# Side-chain swaps in a nanobody against an Alistipes Arm DNA-binding domain

An arginine stands out from a helix at this binding site, with leucines a turn away on either side and the target's N-terminal strand nearby. The target is an Arm DNA-binding domain-containing protein from Alistipes, possibly a single domain of it, and the binder is a 125-residue nanobody.

Target sequence: MKRTTFSLLFYIRRNKLNKSGEAPVFMRITINGERADASVKRSIVPRLWNTTKGKAVENSKIGKDLNLYLDAISANLLRLQRDMELDGVVVSAHAILDRYLCKNHPERHTIIIQGA

Starting nanobody: EVQLVESGGGLVQPGGSLRLSCAASGVTFSNYEIGWFRQAPGKGREFVATHTYIGGGGRTNYADSVKGRFTISRDNAGNSVYLQMNSLRAEDTAVYYCLFDSLDRGPIIRGEIYWGQGTQVTVSS

Modelled complex:
């Protein structure tokens, strides 16, 4: 039996509010100590973000819709890691992020890499 | 500990049927994807069917080559996953692998991918 794991954190950048007072939402992928961060291309007012749970509060449609979107990202990253393993590609946080960005933005490949 | 044990493979004539089973233990069926992949001799492992419950909604997907012939299902107790294979063809000959993917929804999301050891299906006259 083969077992593979990764870790994923969603967070907001409170120091980067837009004109509507919304903070951008980011994800951090961690595999074997390597980290890669990227915007999830959504924002949310900070009062609707639950840092302890790493997701939006679900007392509003905005929060529920964001959480559905974040859940879809999580599922996609897991499938990408699986597909990379099946293709014999070395799985890393940067490689998964690159495939995610390529698959969702085939003509725009932007990789945001942040050190620990 | 998660364990996946496939069974139900064997030798069958073209046009015949088989039902594969995957006994899953140590799993939580709340945020997961389960399914079947197969690997023919000299080929890469390929997608056959999945059933996904990540994000609250259930979705079932099939490879085009098996649509209408294969059906994935799960018992109500949630411990076993099945692949009903009908109208089998020679090109369905492969080792069939059970897949279980899970996401543990804490403050940090942990993704885990598990594969079974496989069961041989041979479709031959």
């Amino acid at each position: 039996m083969k077992r593979t794991t990764f870790s994923l954190l969603f967070y907001i950048r409170r120091n980067k509010l837009n004109k509507s007072g919304e903070a951008p939402v980011f994800m951090r992928i961690t595999i074997n100590g390597e980290r890669a961060d990227a915007s999830v291309k959504r924002s949310i007012v900070p009062r609707l973000w639950n840092t302890t749970k790493g997701k939006a509060v679900e007392n509003s449609k905005i929060g529920k819709d964001l959480n559905l979107y974040l859940d879809a990202i999580s599922a996609n990253l897991l499938r990408l890691q699986r597909d990379m393993e099946l293709d014999g590609v070395v799985v890393s946080a940067h490689a998964i992020l690159d495939r995610y960005l390529c698959k969702n933005h085939p003509e725009r490949h932007t990789i945001i890499i942040q050190g620990a | 500990e998660v364990q996946l044990v496939e069974s139900g493979g064997g030798l069958v004539q073209p046009g015949g049927s088989l039902r594969l089973s995957c006994a899953a233990s140590g799993v939580t069926f709340s945020n997961y994807e389960i399914g079947w992949f197969r690997q023919a001799p000299g080929k890469g492992r390929e997608f056959v069917a999945t059933h996904t419950y990540i994000g609250g909604g259930g979705r079932t997907n099939y490879a085009d080559s098996v649509k209408g012939r294969f059906t994935i299902s799960r018992d109500n107790a949630g411990n076993s996953v099945y692949l009903q294979m009908n109208s089998l063809r020679a090109e369905d000959t492969a080792v069939y692998y059970c897949l279980f993917d899970s996401l543990d929804r804490g403050p940090i999301i942990r993704g885990e991918i598990y594969w079974g050891q496989g069961t041989q299906v041979t479709v031959s006259s």

All structures and binding outcomes here are computed, not measured. Numbering runs sequentially along each chain and follows no antibody scheme.

That arginine is target Arg82, which starts out in salt bridges with binder Glu33 and Asp101. The nanobody's CDR3 and the framework just beyond it lie along the target's strand, where binder Ile109, Gly111, Ile113 and Trp115 pair backbone to backbone with target Leu8, Phe6, Thr4 and Lys2. Each step modifies the current lead, meaning the best design so far.

1. If isoleucine 108 in CDR3 is swapped to valine, predicted binding is far poorer. Binder Ile108 only grazes target Ser7, Leu8 and Leu9, yet the valine variant cannot be placed reliably on the target. Such light contacts do not explain so large a cost for one carbon. The starting design remains the current lead.

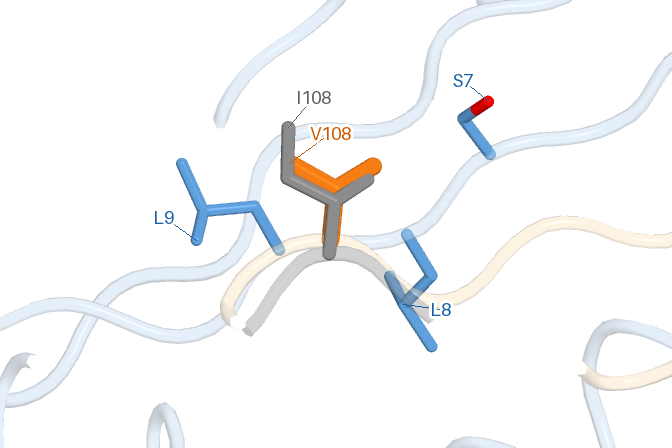
Isoleucine 108 to valine beside target Ser7, Leu8 and Leu9, with the old side chain gray, the new one orange and target residues blue. Each close-up shows one of several predicted models, with close polar atoms joined by dashes; the description keeps to bonds found in a majority of the models.

2. With arginine 105 changed to histidine in CDR3, predicted affinity falls below that of the current lead. Binder Arg105 rests against target Asp71 and forms a salt bridge with it. Histidine is shorter and mostly neutral, so it probably cannot sustain that pairing, although there is no dependable pose to check. Arg105 stays.

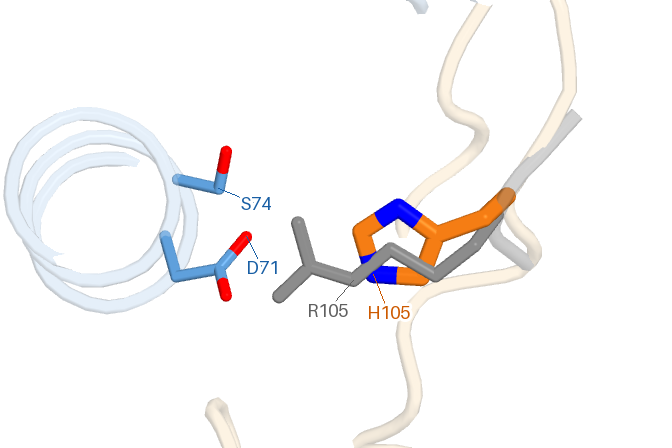
Arginine 105 to histidine, with target Asp71 and Ser74.

3. The variant combining arginine 59 to isoleucine, glycine 111 to isoleucine and tyrosine 114 to phenylalanine is predicted to be a much weaker binder. In the current lead, binder Arg59 in CDR2 has no lasting contact, Gly111 pairs with the backbone of target Phe6, and Tyr114 leans on target Met1 and Arg3. A β-branched residue at 111 might crowd the strand pairing, but the variant has no trustworthy pose and no swap can be singled out. All three are dropped.

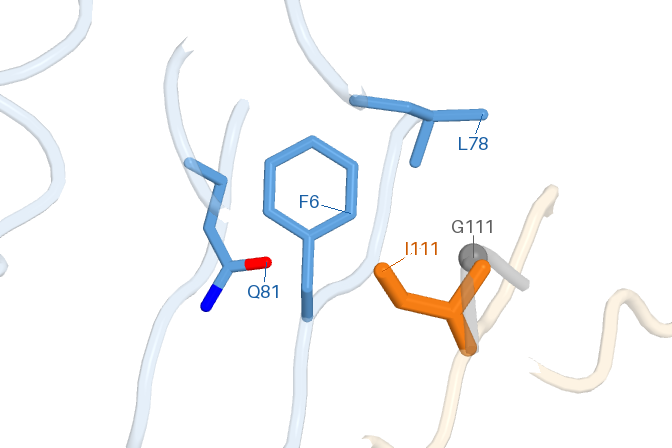
Glycine 111 to isoleucine, with target Phe6, Leu78 and Gln81.

4. Glutamate 112 to phenylalanine yields a binder expected to grip the target more firmly. This CDR3 glutamate forms a salt bridge with target Arg3 and touches Thr5, whereas the ring lies along target Lys2, Arg3 and Thr4. The pairing adjusts too: binder Gly111 gains hydrogen bonds to target Thr5, while binder Ile113 loses its backbone bond to Thr4. Broader contact along the strand may outweigh the lost charge pair in this setting. Phe112 is carried forward.

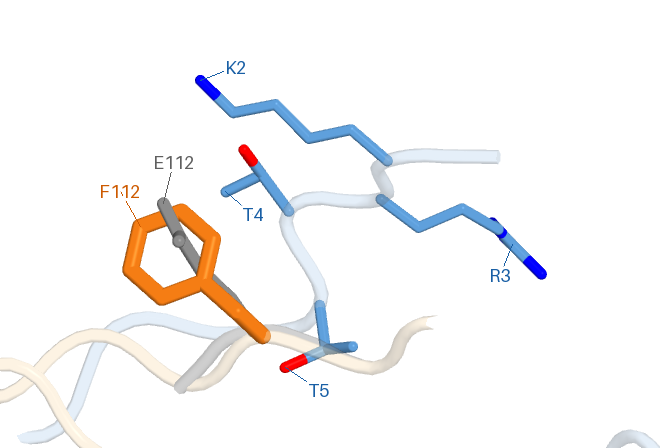
Glutamate 112 to phenylalanine, along target Lys2 through Thr5.

5. After the CDR3 swaps aspartate 101 to glycine, phenylalanine 112 to leucine and tyrosine 114 to arginine, the nanobody is predicted to bind far less readily. Glycine cannot replace the salt bridge to target Arg82, and leucine offers less surface to the target's strand. Arginine brings positive charge to a position that touches target Lys2. Any of these could contribute, and no convincing complex emerges to distinguish them. The current lead stands.

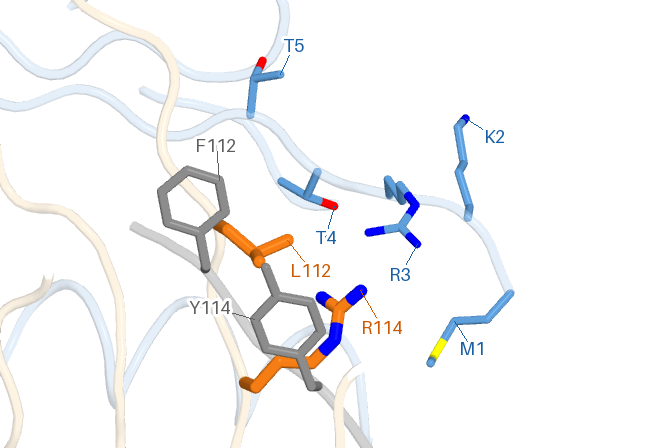
Phenylalanine 112 to leucine and tyrosine 114 to arginine, along target Met1 through Thr5.

6. Aspartate 101 to tyrosine, glycine 106 to tryptophan and phenylalanine 112 to tryptophan together make what is likely a far poorer binder. The acid facing target Arg82 is removed, a glycine that skims target Lys53 becomes bulky, and the ring on the target's strand grows. The variant finds no settled position, so lost charge and crowding are only plausible causes. None of the swaps is kept.

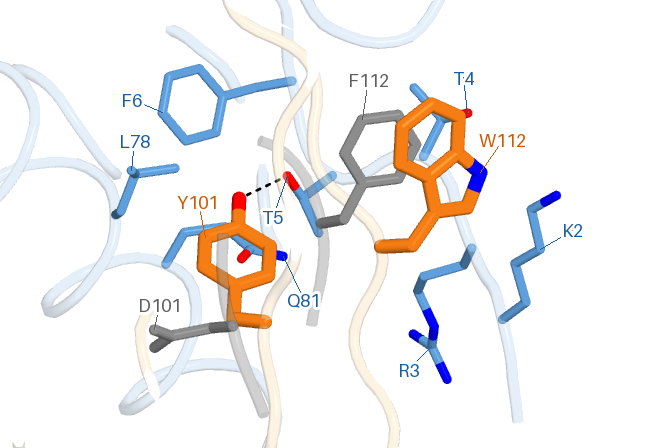
Phenylalanine 112 to tryptophan and aspartate 101 to tyrosine, with target Lys2 through Phe6, Leu78 and Gln81.

7. If phenylalanine 112 is swapped to aspartate, binding is likely to be far poorer. Where the ring covers target Lys2 through Thr4, aspartate only brushes Arg3, Thr4, Thr5 and Leu78. Binder Arg105 also loses its close packing against target Asp71. Aspartate seems too short either to cover the strand or to form the salt bridge to target Arg3 that glutamate makes. The current lead is unchanged.

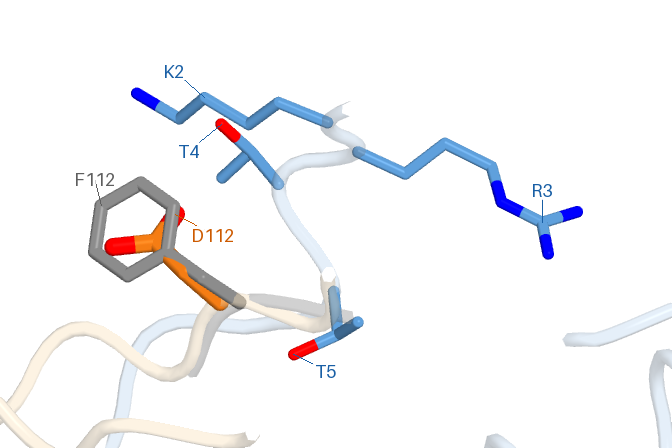
Phenylalanine 112 to aspartate, beside target Lys2 through Thr5.

8. With arginine 105 to asparagine, proline 107 to asparagine and isoleucine 108 to tyrosine, computed affinity drops sharply. In the current lead, these CDR3 residues meet target Asp71, Thr52 and Ser7, respectively. The swaps remove a positive charge, free a constrained backbone and add a large ring all at once. With no reliable pose, their effects cannot be separated, and the set is discarded.

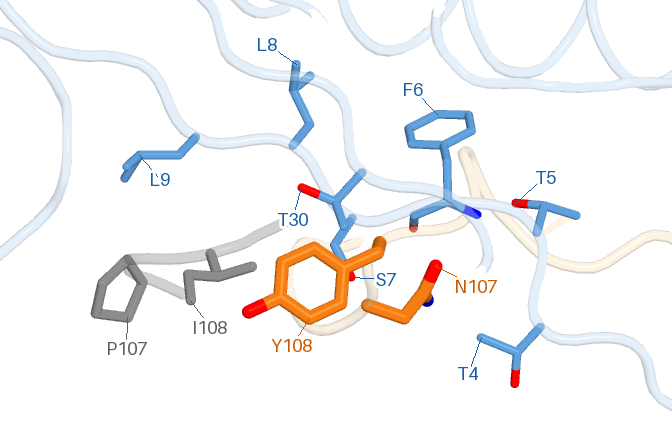
Proline 107 to asparagine and isoleucine 108 to tyrosine, laid onto the earlier design's pose, with target Thr4 through Leu9 and Thr30.

9. The glycine 111 to arginine variant is predicted to be a much stronger binder than the current lead. The backbone bond to target Phe6 survives, and the new side chain lies against target Phe6, Leu78 and Gln81, hydrogen bonding to Gln81 and the Leu78 backbone. The pose shifts, restoring the bond between binder Ile113 and target Thr4 but costing some contacts, including binder Glu33's salt bridge to target Arg79. Engaging strand and helix together apparently outweighs those losses and the nearby positive charge of target Arg82. This becomes the current lead.

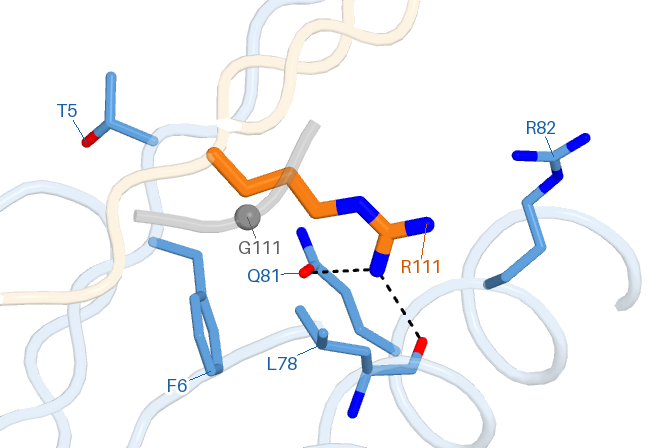
Glycine 111 to arginine, among target Thr5, Phe6, Leu78, Gln81 and Arg82.

10. After the swap of aspartate 101 to methionine, the modelled nanobody binds far less readily. Methionine still touches target Arg82 but cannot form aspartate's salt bridge, and binder Ile113 loses contact with target Gln81. This single swap suggests that Arg82 needs a countercharge here and that nonpolar contact is a poor substitute. Asp101 is retained.

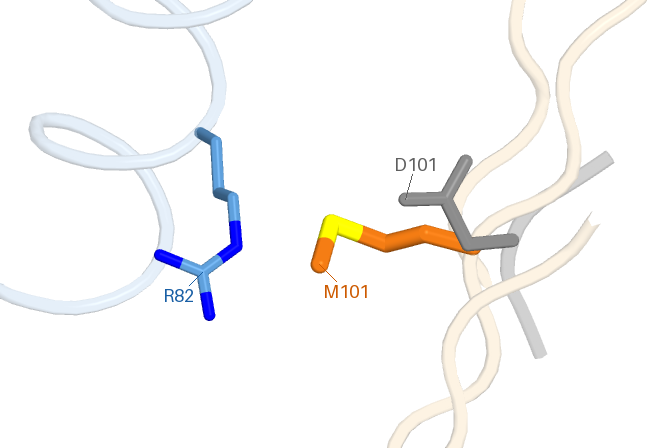
Aspartate 101 to methionine, beside target Arg82.

11. Proline 107 to valine gives a binder likely on par with the current lead. Both residues sit against Thr52 and Lys53 in a target loop. A compact nonpolar side chain appears sufficient, with no clear need for proline's ring. The current lead keeps Pro107.

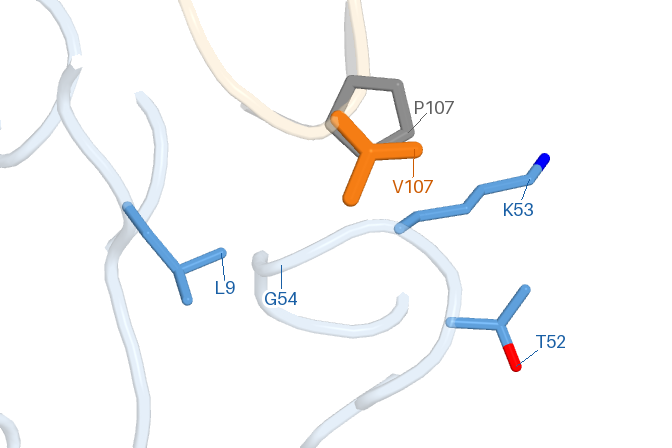
Proline 107 to valine, with target Leu9, Thr52, Lys53 and Gly54.

12. If arginine 111 is swapped to tyrosine, binding is expected to be far poorer. Arginine runs a flexible chain past target Phe6 and donates hydrogen bonds to target Gln81 and the Leu78 backbone. A rigid ring probably cannot follow that path or reproduce those bonds, although the variant gives no credible pose to inspect. Arg111 stays.

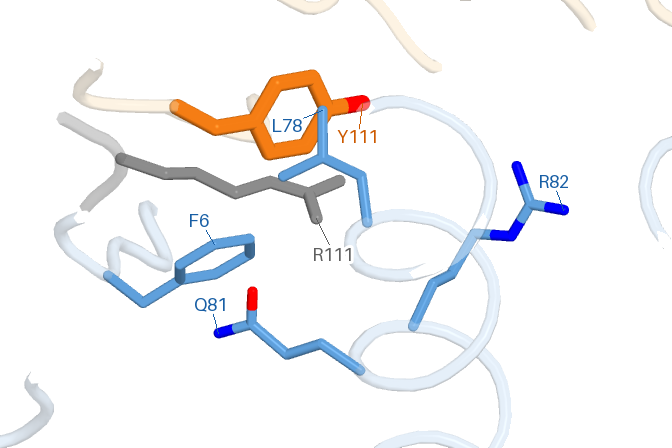
Arginine 111 to tyrosine, with target Phe6, Leu78, Gln81 and Arg82.

13. With isoleucine 113 changed to tyrosine in CDR3, predicted affinity is greatly reduced. Isoleucine fits against Gln81 and Glu85 on the target helix. Tyrosine keeps the Glu85 contact and the backbone bond to target Thr4, but trades Gln81 for contact and a hydrogen bond with target Arg82. The aliphatic fit may matter more than the added bond, and Ile113 is kept.

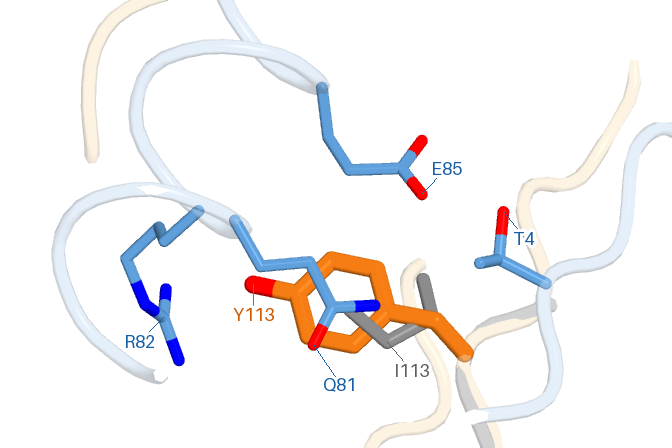
Isoleucine 113 to tyrosine, with target Thr4, Gln81, Arg82 and Glu85.

14. Isoleucine 109 to threonine yields a binder predicted to grip about as firmly as the current lead. This CDR3 position loses its side-chain contact with target Leu8 but keeps the backbone hydrogen bond. The backbone seems to be the main contribution, and threonine, also β-branched, suits a strand. The swap is not carried forward.

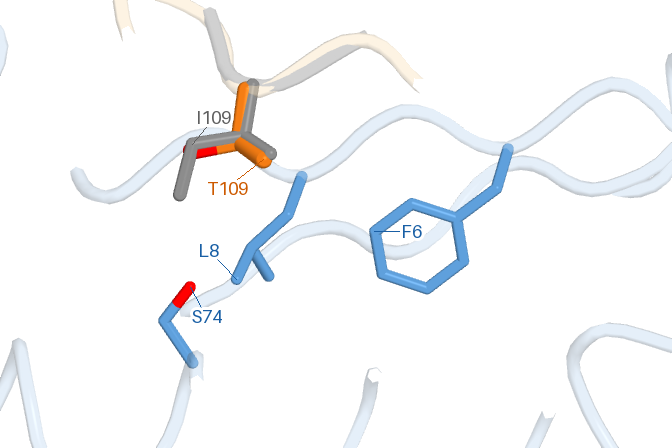
Isoleucine 109 to threonine, with target Phe6, Leu8 and Ser74.

15. After leucine 103 to phenylalanine, phenylalanine 112 to asparagine and isoleucine 113 to tyrosine, the nanobody is expected to bind much less readily. Binder Phe103 still meets target Leu78, but Asn112 has no stable contact, and Tyr113 touches target Arg82 without pairing with Thr4. The pose moves, and binder Trp115 loses its hydrogen bonds to target Lys2 and Glu85. This end of the strand pairing appears to fray. Tyr113 is a suspect given step 13, though the others may contribute, and all are dropped.

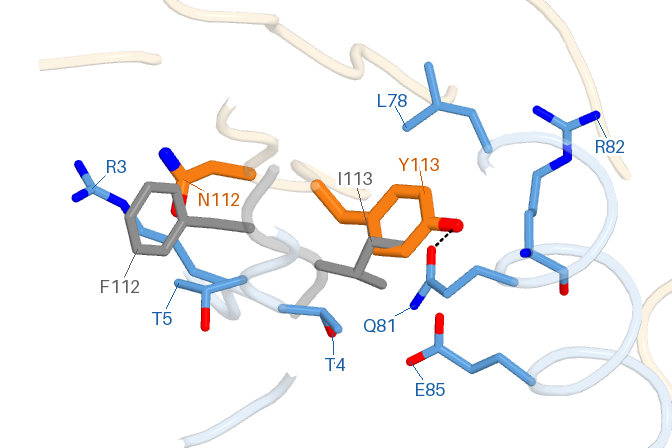
Isoleucine 113 to tyrosine and phenylalanine 112 to asparagine, with target Arg3 through Thr5, Leu78, Gln81, Arg82 and Glu85.

16. Isoleucine 54 to arginine, glycine 58 to serine and phenylalanine 112 to glutamate together make what is likely a better binder. The CDR2 positions, 54 and 58, have no persistent target contact before or after. By now binder Phe112 rests only on target Thr5. Glutamate keeps that contact and restores the salt bridge to target Arg3, while binder Tyr114 gains a hydrogen bond to the same arginine. The shifted pose with Arg111 may explain the contrast with step 4, but glutamate's effect is not isolated. All three swaps enter the current lead.

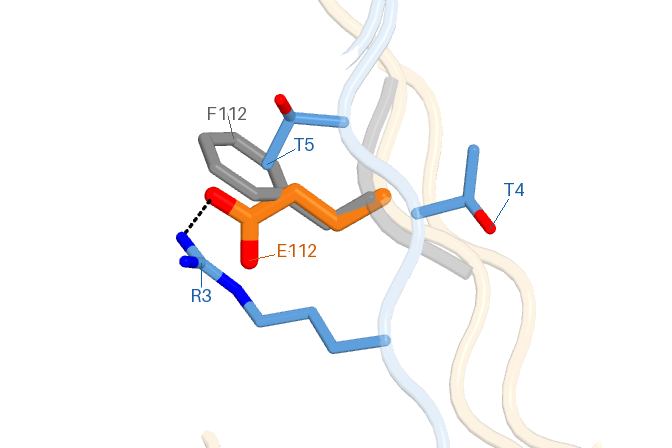
Phenylalanine 112 to glutamate, beside target Arg3, Thr4 and Thr5.

17. If arginine 111 is swapped to leucine, predicted binding is far poorer. Leucine preserves the backbone pairing and the nonpolar contacts with target Phe6 and Leu78, but loses Gln81 and the hydrogen bond to the Leu78 backbone. Binder Arg45 also lets go of target Leu86, and Tyr114 loses its hydrogen bond to target Arg3. Arginine's reach and polar tip seem worth more than relief from the like charge of target Arg82. The swap is rejected.

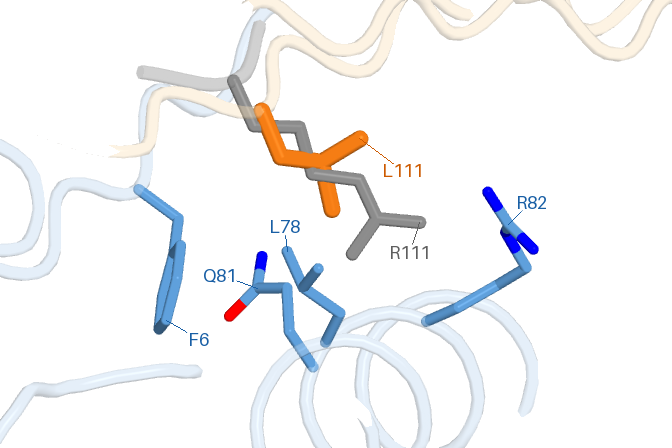
Arginine 111 to leucine, with target Phe6, Leu78, Gln81 and Arg82.

The best design overall comes from step 16 and is predicted to bind far better than the start, with a confidently modelled interface. It carries Arg54, Ser58 and Arg111, with position 112 back at its original glutamate.

Final nanobody: EVQLVESGGGLVQPGGSLRLSCAASGVTFSNYEIGWFRQAPGKGREFVATHTYRGGGSRTNYADSVKGRFTISRDNAGNSVYLQMNSLRAEDTAVYYCLFDSLDRGPIIRREIYWGQGTQVTVSS

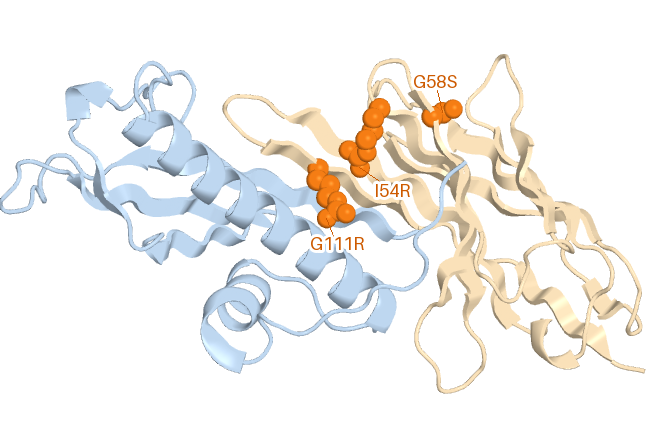
The whole final complex, with the target pale blue, the binder pale orange and side chains that differ from the start as orange spheres.

The predictions favor a binder that pairs with the target's N-terminal strand through the backbones of positions 109, 111, 113 and 115 while reaching across to the helix. The clearest preference is arginine at binder position 111, whose long chain meets target Phe6 and whose tip hydrogen bonds to the helix. They also favor aspartate at 101, which joins binder Glu33 in pairing with target Arg82, and isoleucine at 113 against target Gln81 and Glu85. Position 112 seems to need enough length to engage the strand, as phenylalanine does by packing and glutamate by reaching target Arg3. In the final model, binder Leu103 covers target Leu78, and framework Phe37, Arg45 and Trp115 surround target Leu86, though none is tested alone.

Valine at binder position 107 and threonine at 109 are tolerated. The predictions disfavor replacing the acid at 101, placing leucine or tyrosine at 111, shortening 112 to aspartate or enlarging 113 to tyrosine. In the starting design, they also disfavor histidine at 105 and valine at 108.